Shaping an antibody Fv against a Geomonas thioesterase

The starting design is an antibody Fv modelled against a thioesterase family protein from Geomonas sp., possibly just one domain of it. Every structure and every change in binding described here is a computational prediction, unconfirmed by measurement.

Target: LSVADMHNAGIIFPVVSIHINYRAPARLDDLLEVETTIVEVRNSAFVAGQRVIRKEDGKLLVEAKVTLACVGEGMKARRLPPELKDLLTSELPTTW

Starting design: VH: EVQLQESGPSLVKPSQTLSLTCSVTGDPNTRKEWSWIRKFPGNKLEYMGYIDYNGDTDYHPSLKSRISITRDTSKNQYYLQLNSVTTEDTATYYCARTSGDYWGQGTSVTVSS VL: DIVLTQSPATLSVTPGDSVSLSCRASQSVYFPLHWYQQKSHESPRLLIKYASTLESGIPSRFSGSGSGTDFTLSINSVETEDFGMYFCQQLFDPPYTFGGGTKLEIK

Predicted complex (target, then binder):
């Protein structure tokens, strides 16, 4: 199940909130890595955790929690499709 | 490989509670959503309900007053209880992953005095 | 509840014929519409998911089309192992209801 398939199903995933912490500045020419994990899965939404890490030394520069809602026609909340919900819950870590 | 197997009595008397177990093996991740479905004589399928990874349930409205789906995550087992059965509950009962890709073998249940 | 109406109830064909089975929803289900085959004494087998995506391991003679309210399962050149029951299921809005089925039988 792809993002394009979900759009064709009439569901989309708007970002409804972001909580972000800026831990340290990046420097010019730093090579950065963005790590994305699934932190929480709800009936009609999920939360992704994102971390921006400097590859050279592994320093955490930014961390965020992004909540995405599953919505359908008319921006009404919709239950996550079962196959997608199973994929998301399979990605949940034991710790964040 | 993921395998599902239903177990329970094949004969239940009217007014009693039907209790079935779904055992899931071969799935390395137990954070999945599981459903119960039944097939009546005459080849009609009825979706009964699901239980998700959080233990939250949703039931077909026609069964809501007498159905309960529960689980034991340590055993990777899922349970169906259907109270106050009648002969109209005679069916083959299946457990399945809600997304539809894995089904149990089915267990035949007859409700008769 | 979203009602799925399958037609015809029975379809009698000779192996080698190409056939189409219909599933019509009482309201739009967009494309989370799955098709299953069930042979005697077997469990349902997922053929098509999301109206048109062929499940892994399913022969390419099976295909699905449609969206919204009108869906079709097509079998190009029916083989003897294809006879049995065919069901549609919507996975758009709980309860995740099934259609009444189409029996595909040998003429």
């Amino acid at each position: 199940l792809s993002v394009a398939d979900m759009h064709n199903a009439g569901i989309i995933f708007p970002v409804v909130s972001i909580h972000i912490n800026y831990r340290a500045p990046a420097r010019l020419d730093d090579l950065l890595e963005v790590e994305t994990t699934i932190v929480e899965v709800r009936n009609s939404a999920f939360v992704a955790g994102q971390r921006v890490i400097r590859k050279e030394d592994g320093k955490l520069l930014v961390e965020a929690k992004v909540t995405l809602a599953c919505v359908g026609e008319g921006m009404k909340a919709r239950r996550l499709p079962p196959e997608l919900k199973d994929l998301l819950t399979s990605e949940l870590p034991t710790t964040w | 490989e993921v395998q599902l197997q239903e177990s329970g009595p094949s004969l239940v008397k009217p007014s009693q509670t039907l209790s079935l177990t779904c055992s899931v093996t071969g799935d390395p991740n137990t954070r999945k959503e599981w459903s119960w479905i039944r097939k009546f004589p005459g080849n009609k399928l009825e979706y009964m309900g699901y239980i998700d990874y959080n233990g939250d349930t949703d039931y077909h409205p026609s069964l809501k007053s007498r159905i309960s789906i529960t689980r034991d995550t340590s055993k990777n087992q899922y349970y169906l209880q259907l109270n106050s059965v009648t002969t109209e509950d005679t069916a083959t009962y299946y457990c399945a992953r809600t997304s539809g890709d894995y089904w149990g073998q089915g267990t035949s249940v007859t409700v008769s005095s | 509840d979203i009602v799925l109406t399958q037609s015809p109830a029975t379809l009698s064909v000779t192996p080698g014929d190409s056939v189409s089975l219909s599933c019509r929803a009482s309201q739009s289900v967009y494309f989370p519409l799955h098709w299953y085959q069930q042979k005697s004494h077997e469990s349902p087998r997922l053929l098509i998911k999301y109206a048109s995506t062929l499940e892994s391991g399913i022969p390419s003679r099976f295909s699905g089309s449609g969206s919204g309210t009108d869906f079709t399962l097509s079998i190009n050149s029916v083989e003897t192992e294809d006879f049995g029951m065919y069901f549609c299921q919507q996975l758009f809005d709980p309860p995740y209801t099934f259609g009444g089925g189409t029996k595909l039988e040998i003429k």

Numbering runs sequentially along each chain. Binder residues are marked heavy or light, and all others belong to the target. The heavy chain lies along the target's helix from P82 to S90 and the loop beyond it. The light chain covers L1, A9, E73 and R78, and both chains reach R79, P82 and E83.

What does light Y30E do to a CDR-L1 tyrosine that rests against A9 and G10 and hydrogen-bonds to E73? Predicted binding is greatly improved, and this becomes the working design. The glutamate forms a salt bridge with R78 and a hydrogen bond to the backbone of E73. These probably outweigh both the nearby negative charge of E73 and the loss of several contacts with R79.

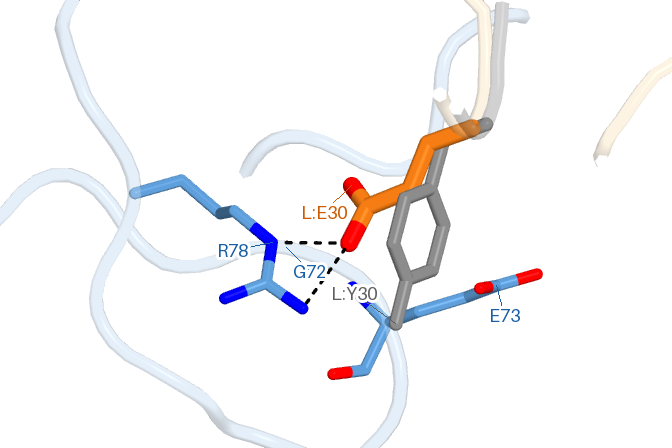
Light Y30E near target G72, E73 and R78, with the old binder laid onto the new pose, the old side chain gray, the new one orange and the target blue. Dashes in these pictures mark polar contacts in a single prediction; the text goes by what most predictions agree on, which may be fewer bonds.

Light F92 in CDR-L3 leans on R78, so what comes of adding a hydroxyl with light F92Y? Predicted binding is essentially unchanged, and phenylalanine stays. The tyrosine makes the same contact, with no evident partner for its hydroxyl.

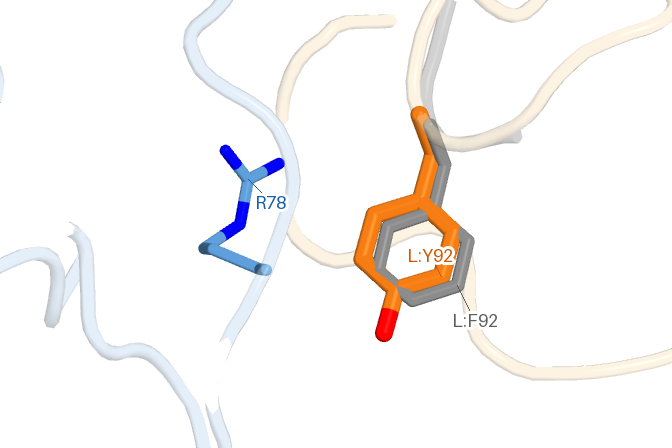
Light F92Y beside target R78.

How does a design fare with heavy N29T, heavy K32N and light E30N, whose original residues hydrogen-bond to the S90 backbone, touch D86 and pair with R78, respectively? It is predicted to bind far worse and is dropped. No reliable pose emerges. Losing the charge opposite R78 may contribute, but the mutations cannot be separated.

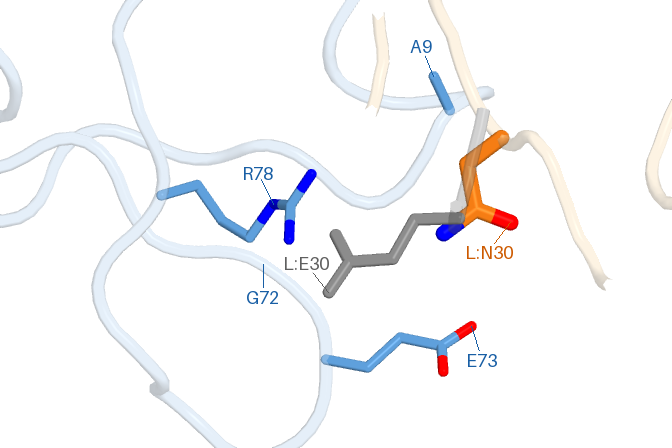
Light E30N with target A9, G72, E73 and R78.

Heavy R31 in CDR-H1 touches L92 and W96 and hydrogen-bonds to the backbone of L92 and P93. Does heavy R31K, which keeps the charge, matter? It is predicted to improve binding and joins the working design. Lysine hydrogen-bonds to the backbone of P93 and T95, while heavy N29 meets T94 and framework residues heavy R71 and heavy T73 meet W96. The smaller charged tip seems to let the target's tail settle against the heavy chain.

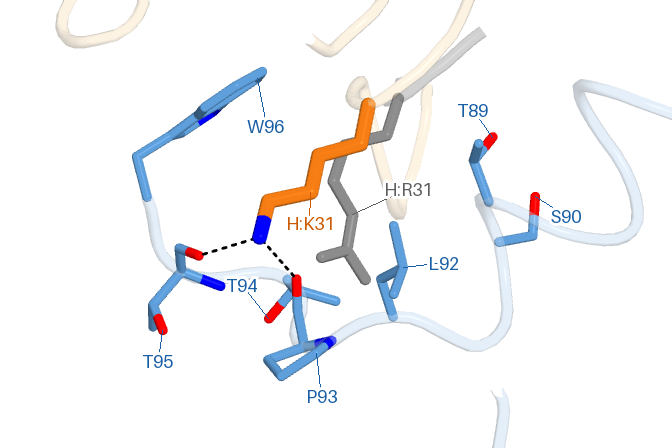
Heavy R31K along target T89 and L92 through W96.

What about heavy T30W, light E30K and light F31I, at positions that respectively graze W96, pair with R78, and cover A9 and I11? Predicted binding is sharply reduced, so none is kept. The tryptophan finds no lasting contact, the isoleucine touches D5, N8 and A9, and the lysine pairs with E73 instead of R78. Reversing the charge beside R78 is a plausible cause, though it is not tested alone.

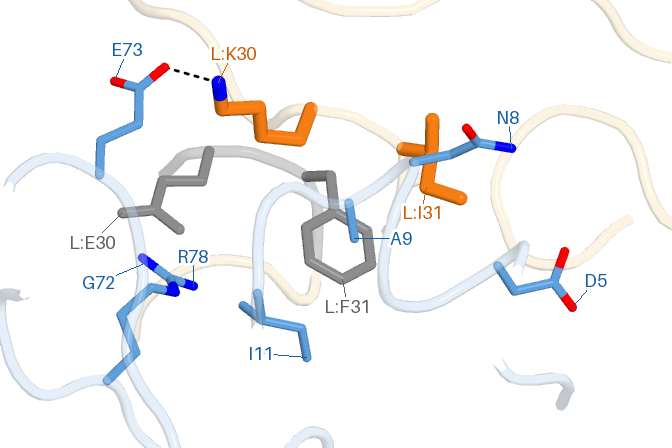
Light F31I and light E30K near target A9, I11, E73 and R78.

With heavy K31 now in place and light F92 still against R78, does light F92Y behave differently? It leaves predicted binding about the same and is not adopted. Once more, the ring simply lies against R78.

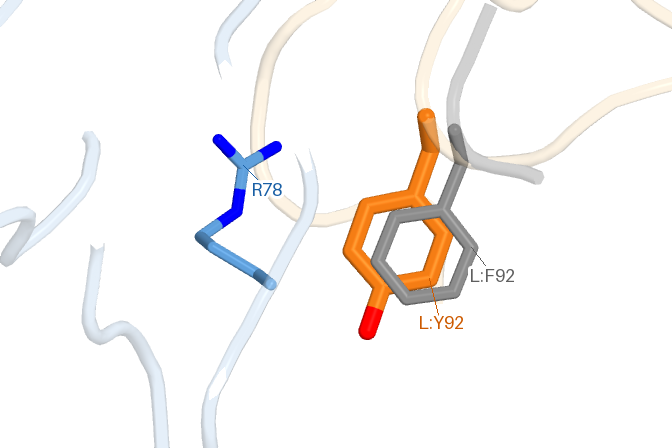
Light F92Y against target R78.

Light K49 forms a salt bridge with E83, light L91 touches P82, and light F92 touches R78. What follows from light K49D, light L91M and light F92W together? The design is predicted to bind much worse, lacks a dependable pose and is set aside. An aspartate facing E83 could turn attraction into repulsion, although the other mutations may share the blame.

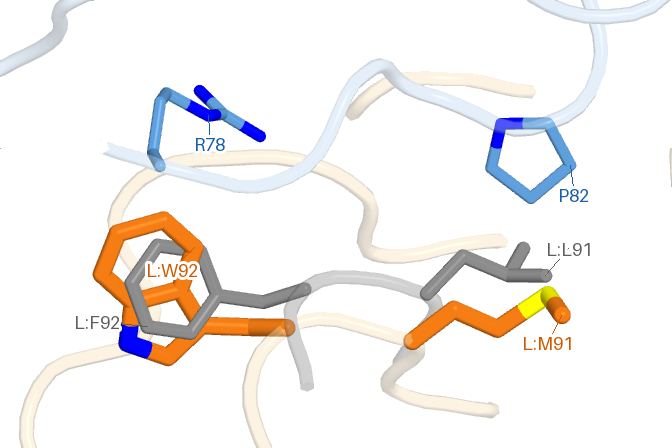
Light F92W and light L91M near target R78 and P82, with the variant laid onto the earlier design's pose.

Heavy Y53 in CDR-H2 nestles among V41, T89 and L92 and hydrogen-bonds to the V41 backbone. What is the effect of heavy Y53D? It is predicted to impair binding severely, and tyrosine stays. The complex has no convincing arrangement, probably because a short, charged side chain can neither fill this largely nonpolar spot nor reach that backbone.

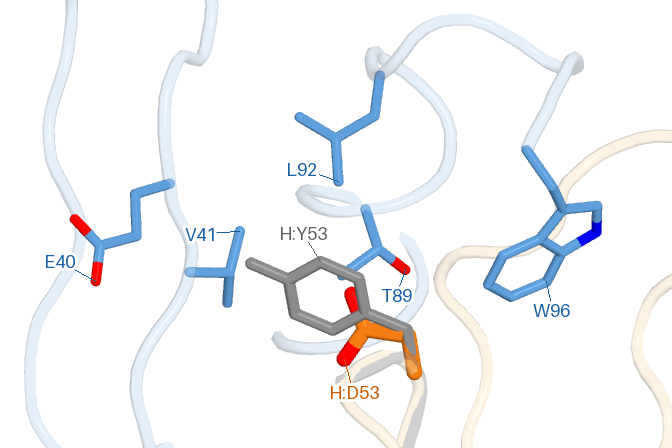
Heavy Y53D near target V41, T89 and L92, with the variant laid onto the earlier design's pose.

What happens when heavy K31M removes the amine that bonds to the backbone of P93 and T95? Predicted binding is reduced, and lysine is retained. Methionine touches T89 and L92, but those hydrogen bonds disappear, along with the heavy chain's contacts to T94 and W96. Holding the tail appears to require a hydrogen-bond donor as well as length.

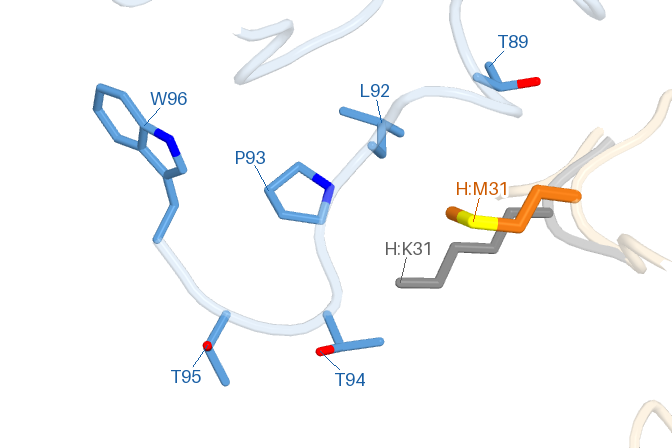
Heavy K31M along target T89 and L92 through W96.

Heavy P28 and heavy N54 only brush T94 and V41, while light P94 rests on R79. Where do heavy P28N, heavy N54R and light P94A lead? This design is predicted to bind worse and is not kept. The asparagine makes no lasting contact, the arginine brings positive charge near K85, and the alanine scarcely reaches R79. Any of these might offset a new salt bridge from heavy D58 to R79.

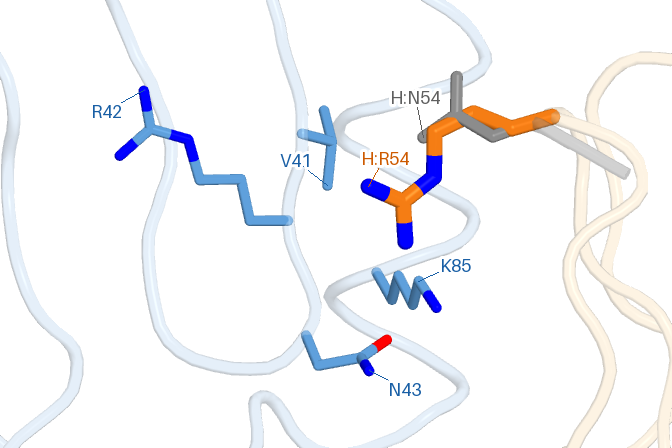
Heavy N54R near target V41, N43 and K85.

And heavy D52G, which removes a CDR-H2 side chain paired with K85? It is predicted to impair binding, so aspartate remains. Glycine has no steady contact with the target, and the likely cost is leaving nothing at this position to meet K85.

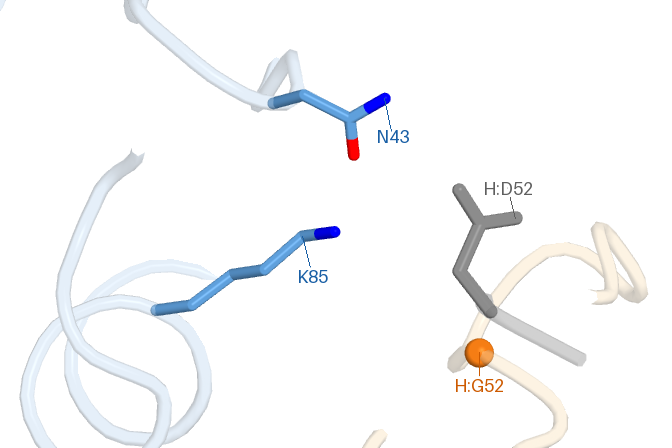
Heavy D52G with target N43 and K85.

Light Y96 in CDR-L3 sits against P82. How does the larger ring of light Y96W fare? Predicted binding is reduced, and the mutation is discarded. Tryptophan touches R79 instead of P82, and light P94 loses R79. Although heavy E33 gains a salt bridge there, the bulkier ring seems to fit less well.

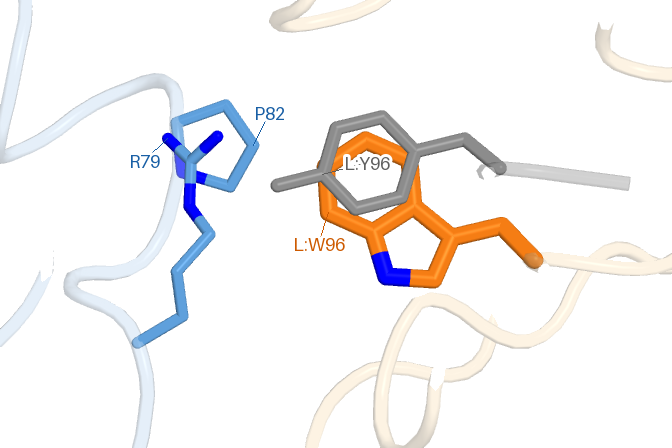
Light Y96W near target R79 and P82.

What if light F92S takes away the ring that leans on R78? The design is predicted to bind about as well, and the working design stands. Serine hydrogen-bonds to R78, apparently an even trade for the aromatic contact.

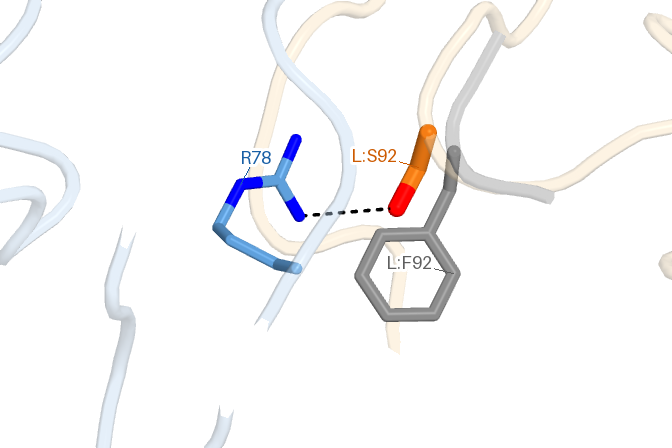
Light F92S beside target R78.

How does heavy Y53L compare, putting an aliphatic side chain where tyrosine contacts V41, T89 and L92? It is predicted to bind far worse and is rejected. No trustworthy pose is found. Hydrophobicity alone seems insufficient, which points to the ring's shape, its hydrogen bond to V41, or both.

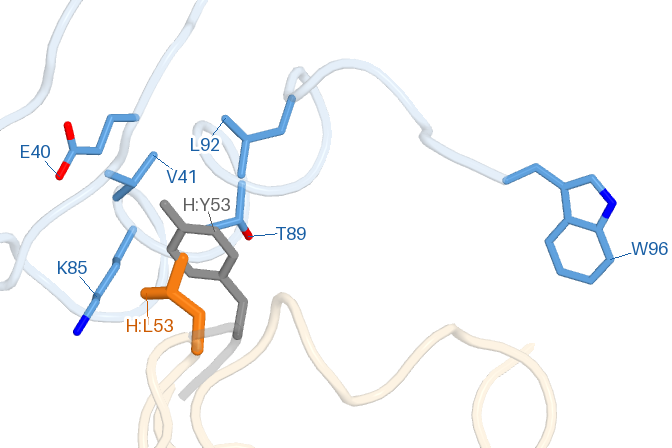
Heavy Y53L near target V41, T89 and L92.

What do heavy Y53Q, light K49V and light Y96E make of the contacts with V41, E83 and P82, respectively? Predicted binding is greatly reduced, and all are left behind. The pose is again uncertain. Losing heavy Y53 could suffice, judging by its single mutations, but the design also gives up a salt bridge and the ring against P82.

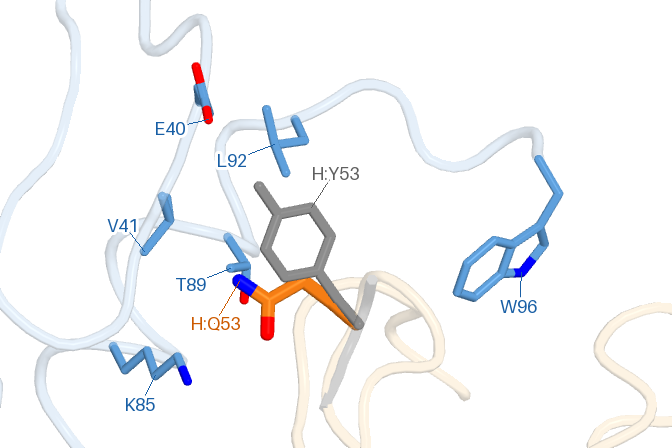
Heavy Y53Q near target V41, T89 and L92, with the variant laid onto the earlier design's pose.

Heavy D52 pairs with K85, light Y50 touches L1 and P81 and hydrogen-bonds to E83, and light Y96 meets P82. What if all become phenylalanine, through heavy D52F, light Y50F and light Y96F? Predicted binding is about the same, and the working design is unchanged. Both light-chain rings keep their packing, while heavy F52 lies against V41, K85 and T89. That packing may replace the salt bridge, as glycine could not, though opposing effects could also cancel.

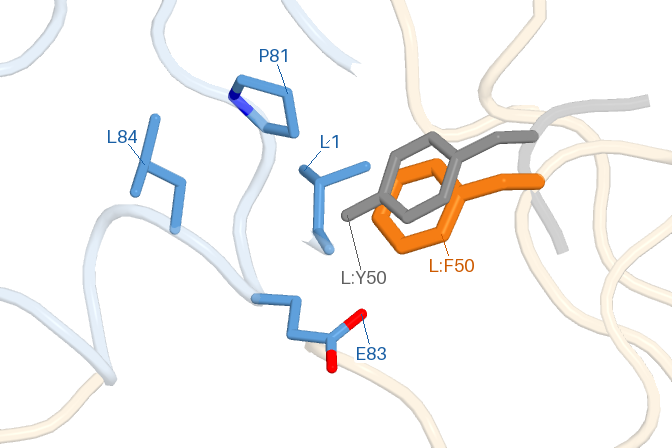
Light Y50F with target L1, P81, E83 and L84.

Heavy N29 hydrogen-bonds to the backbone of S90 and L92, heavy Y53 to that of V41, and light L91 touches P82. What results from heavy N29S, heavy Y53L and light L91I? The combination is predicted to impair binding heavily and is dropped. It yields no reliable pose, just as heavy Y53L does alone, so it says little about the other mutations.

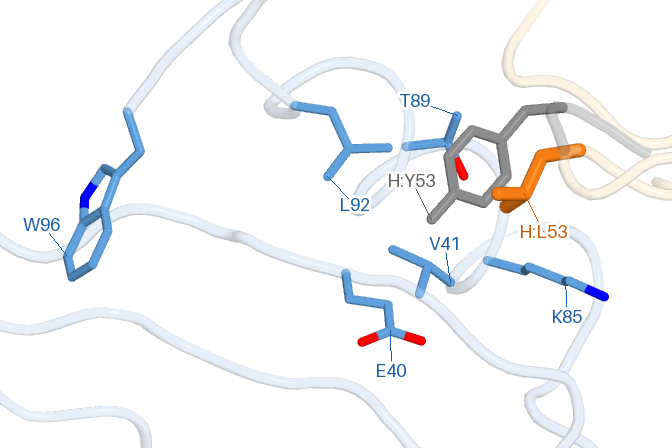
Heavy Y53L with target E40, V41, K85, T89, L92 and W96.

Light F31 covers A9 and I11, light P32 skims R78, and light Y50 meets L1, P81 and E83. How do light F31I, light P32D and light Y50F work together? They are predicted to improve binding, and all enter the working design. Isoleucine keeps A9, phenylalanine keeps the tyrosine's packing, and aspartate adds a salt bridge to R78. That bridge is an appealing explanation, but no design isolates it.

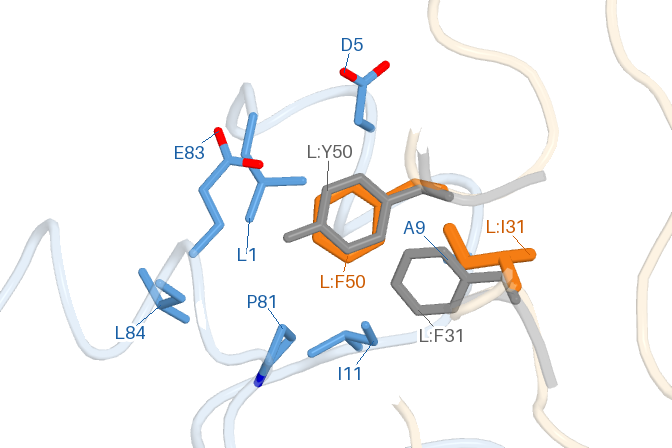
Light Y50F and light F31I near target L1, A9, I11, P81 and E83.

This is the best design overall, predicted to bind far better than the start and with a confidently modelled interface. It carries heavy R31K and light Y30E, light F31I, light P32D and light Y50F.

Final design: VH: EVQLQESGPSLVKPSQTLSLTCSVTGDPNTKKEWSWIRKFPGNKLEYMGYIDYNGDTDYHPSLKSRISITRDTSKNQYYLQLNSVTTEDTATYYCARTSGDYWGQGTSVTVSS VL: DIVLTQSPATLSVTPGDSVSLSCRASQSVEIDLHWYQQKSHESPRLLIKFASTLESGIPSRFSGSGSGTDFTLSINSVETEDFGMYFCQQLFDPPYTFGGGTKLEIK

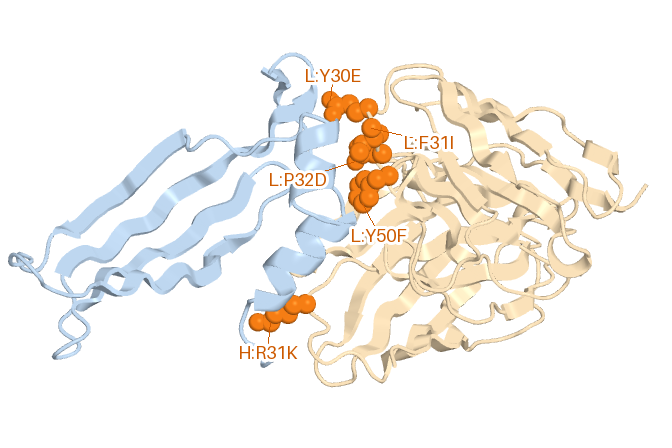
The whole final complex, with the target pale blue, the binder pale orange and side chains that differ from the start as orange spheres.

What, then, does this target want? The predictions favor negative charge facing R78, at light 30 and perhaps light 32. They favor tyrosine at heavy 53, among V41, T89 and L92, and lysine at heavy 31 to hold the backbone of the tail. Heavy 52 appears to need a side chain that can meet K85, whether acidic or possibly aromatic, and light 96 a six-membered ring against P82. Lysine at light 49 opposite E83 seems worth keeping, though it is only changed alongside other positions. Light 92 is more forgiving, accepting phenylalanine, tyrosine or serine.

The predictions argue against replacing heavy Y53, and against methionine at heavy 31, glycine at heavy 52 and tryptophan at light 96. More tentatively, they discourage new positive charges beside R78 or K85 and negative ones beside E83.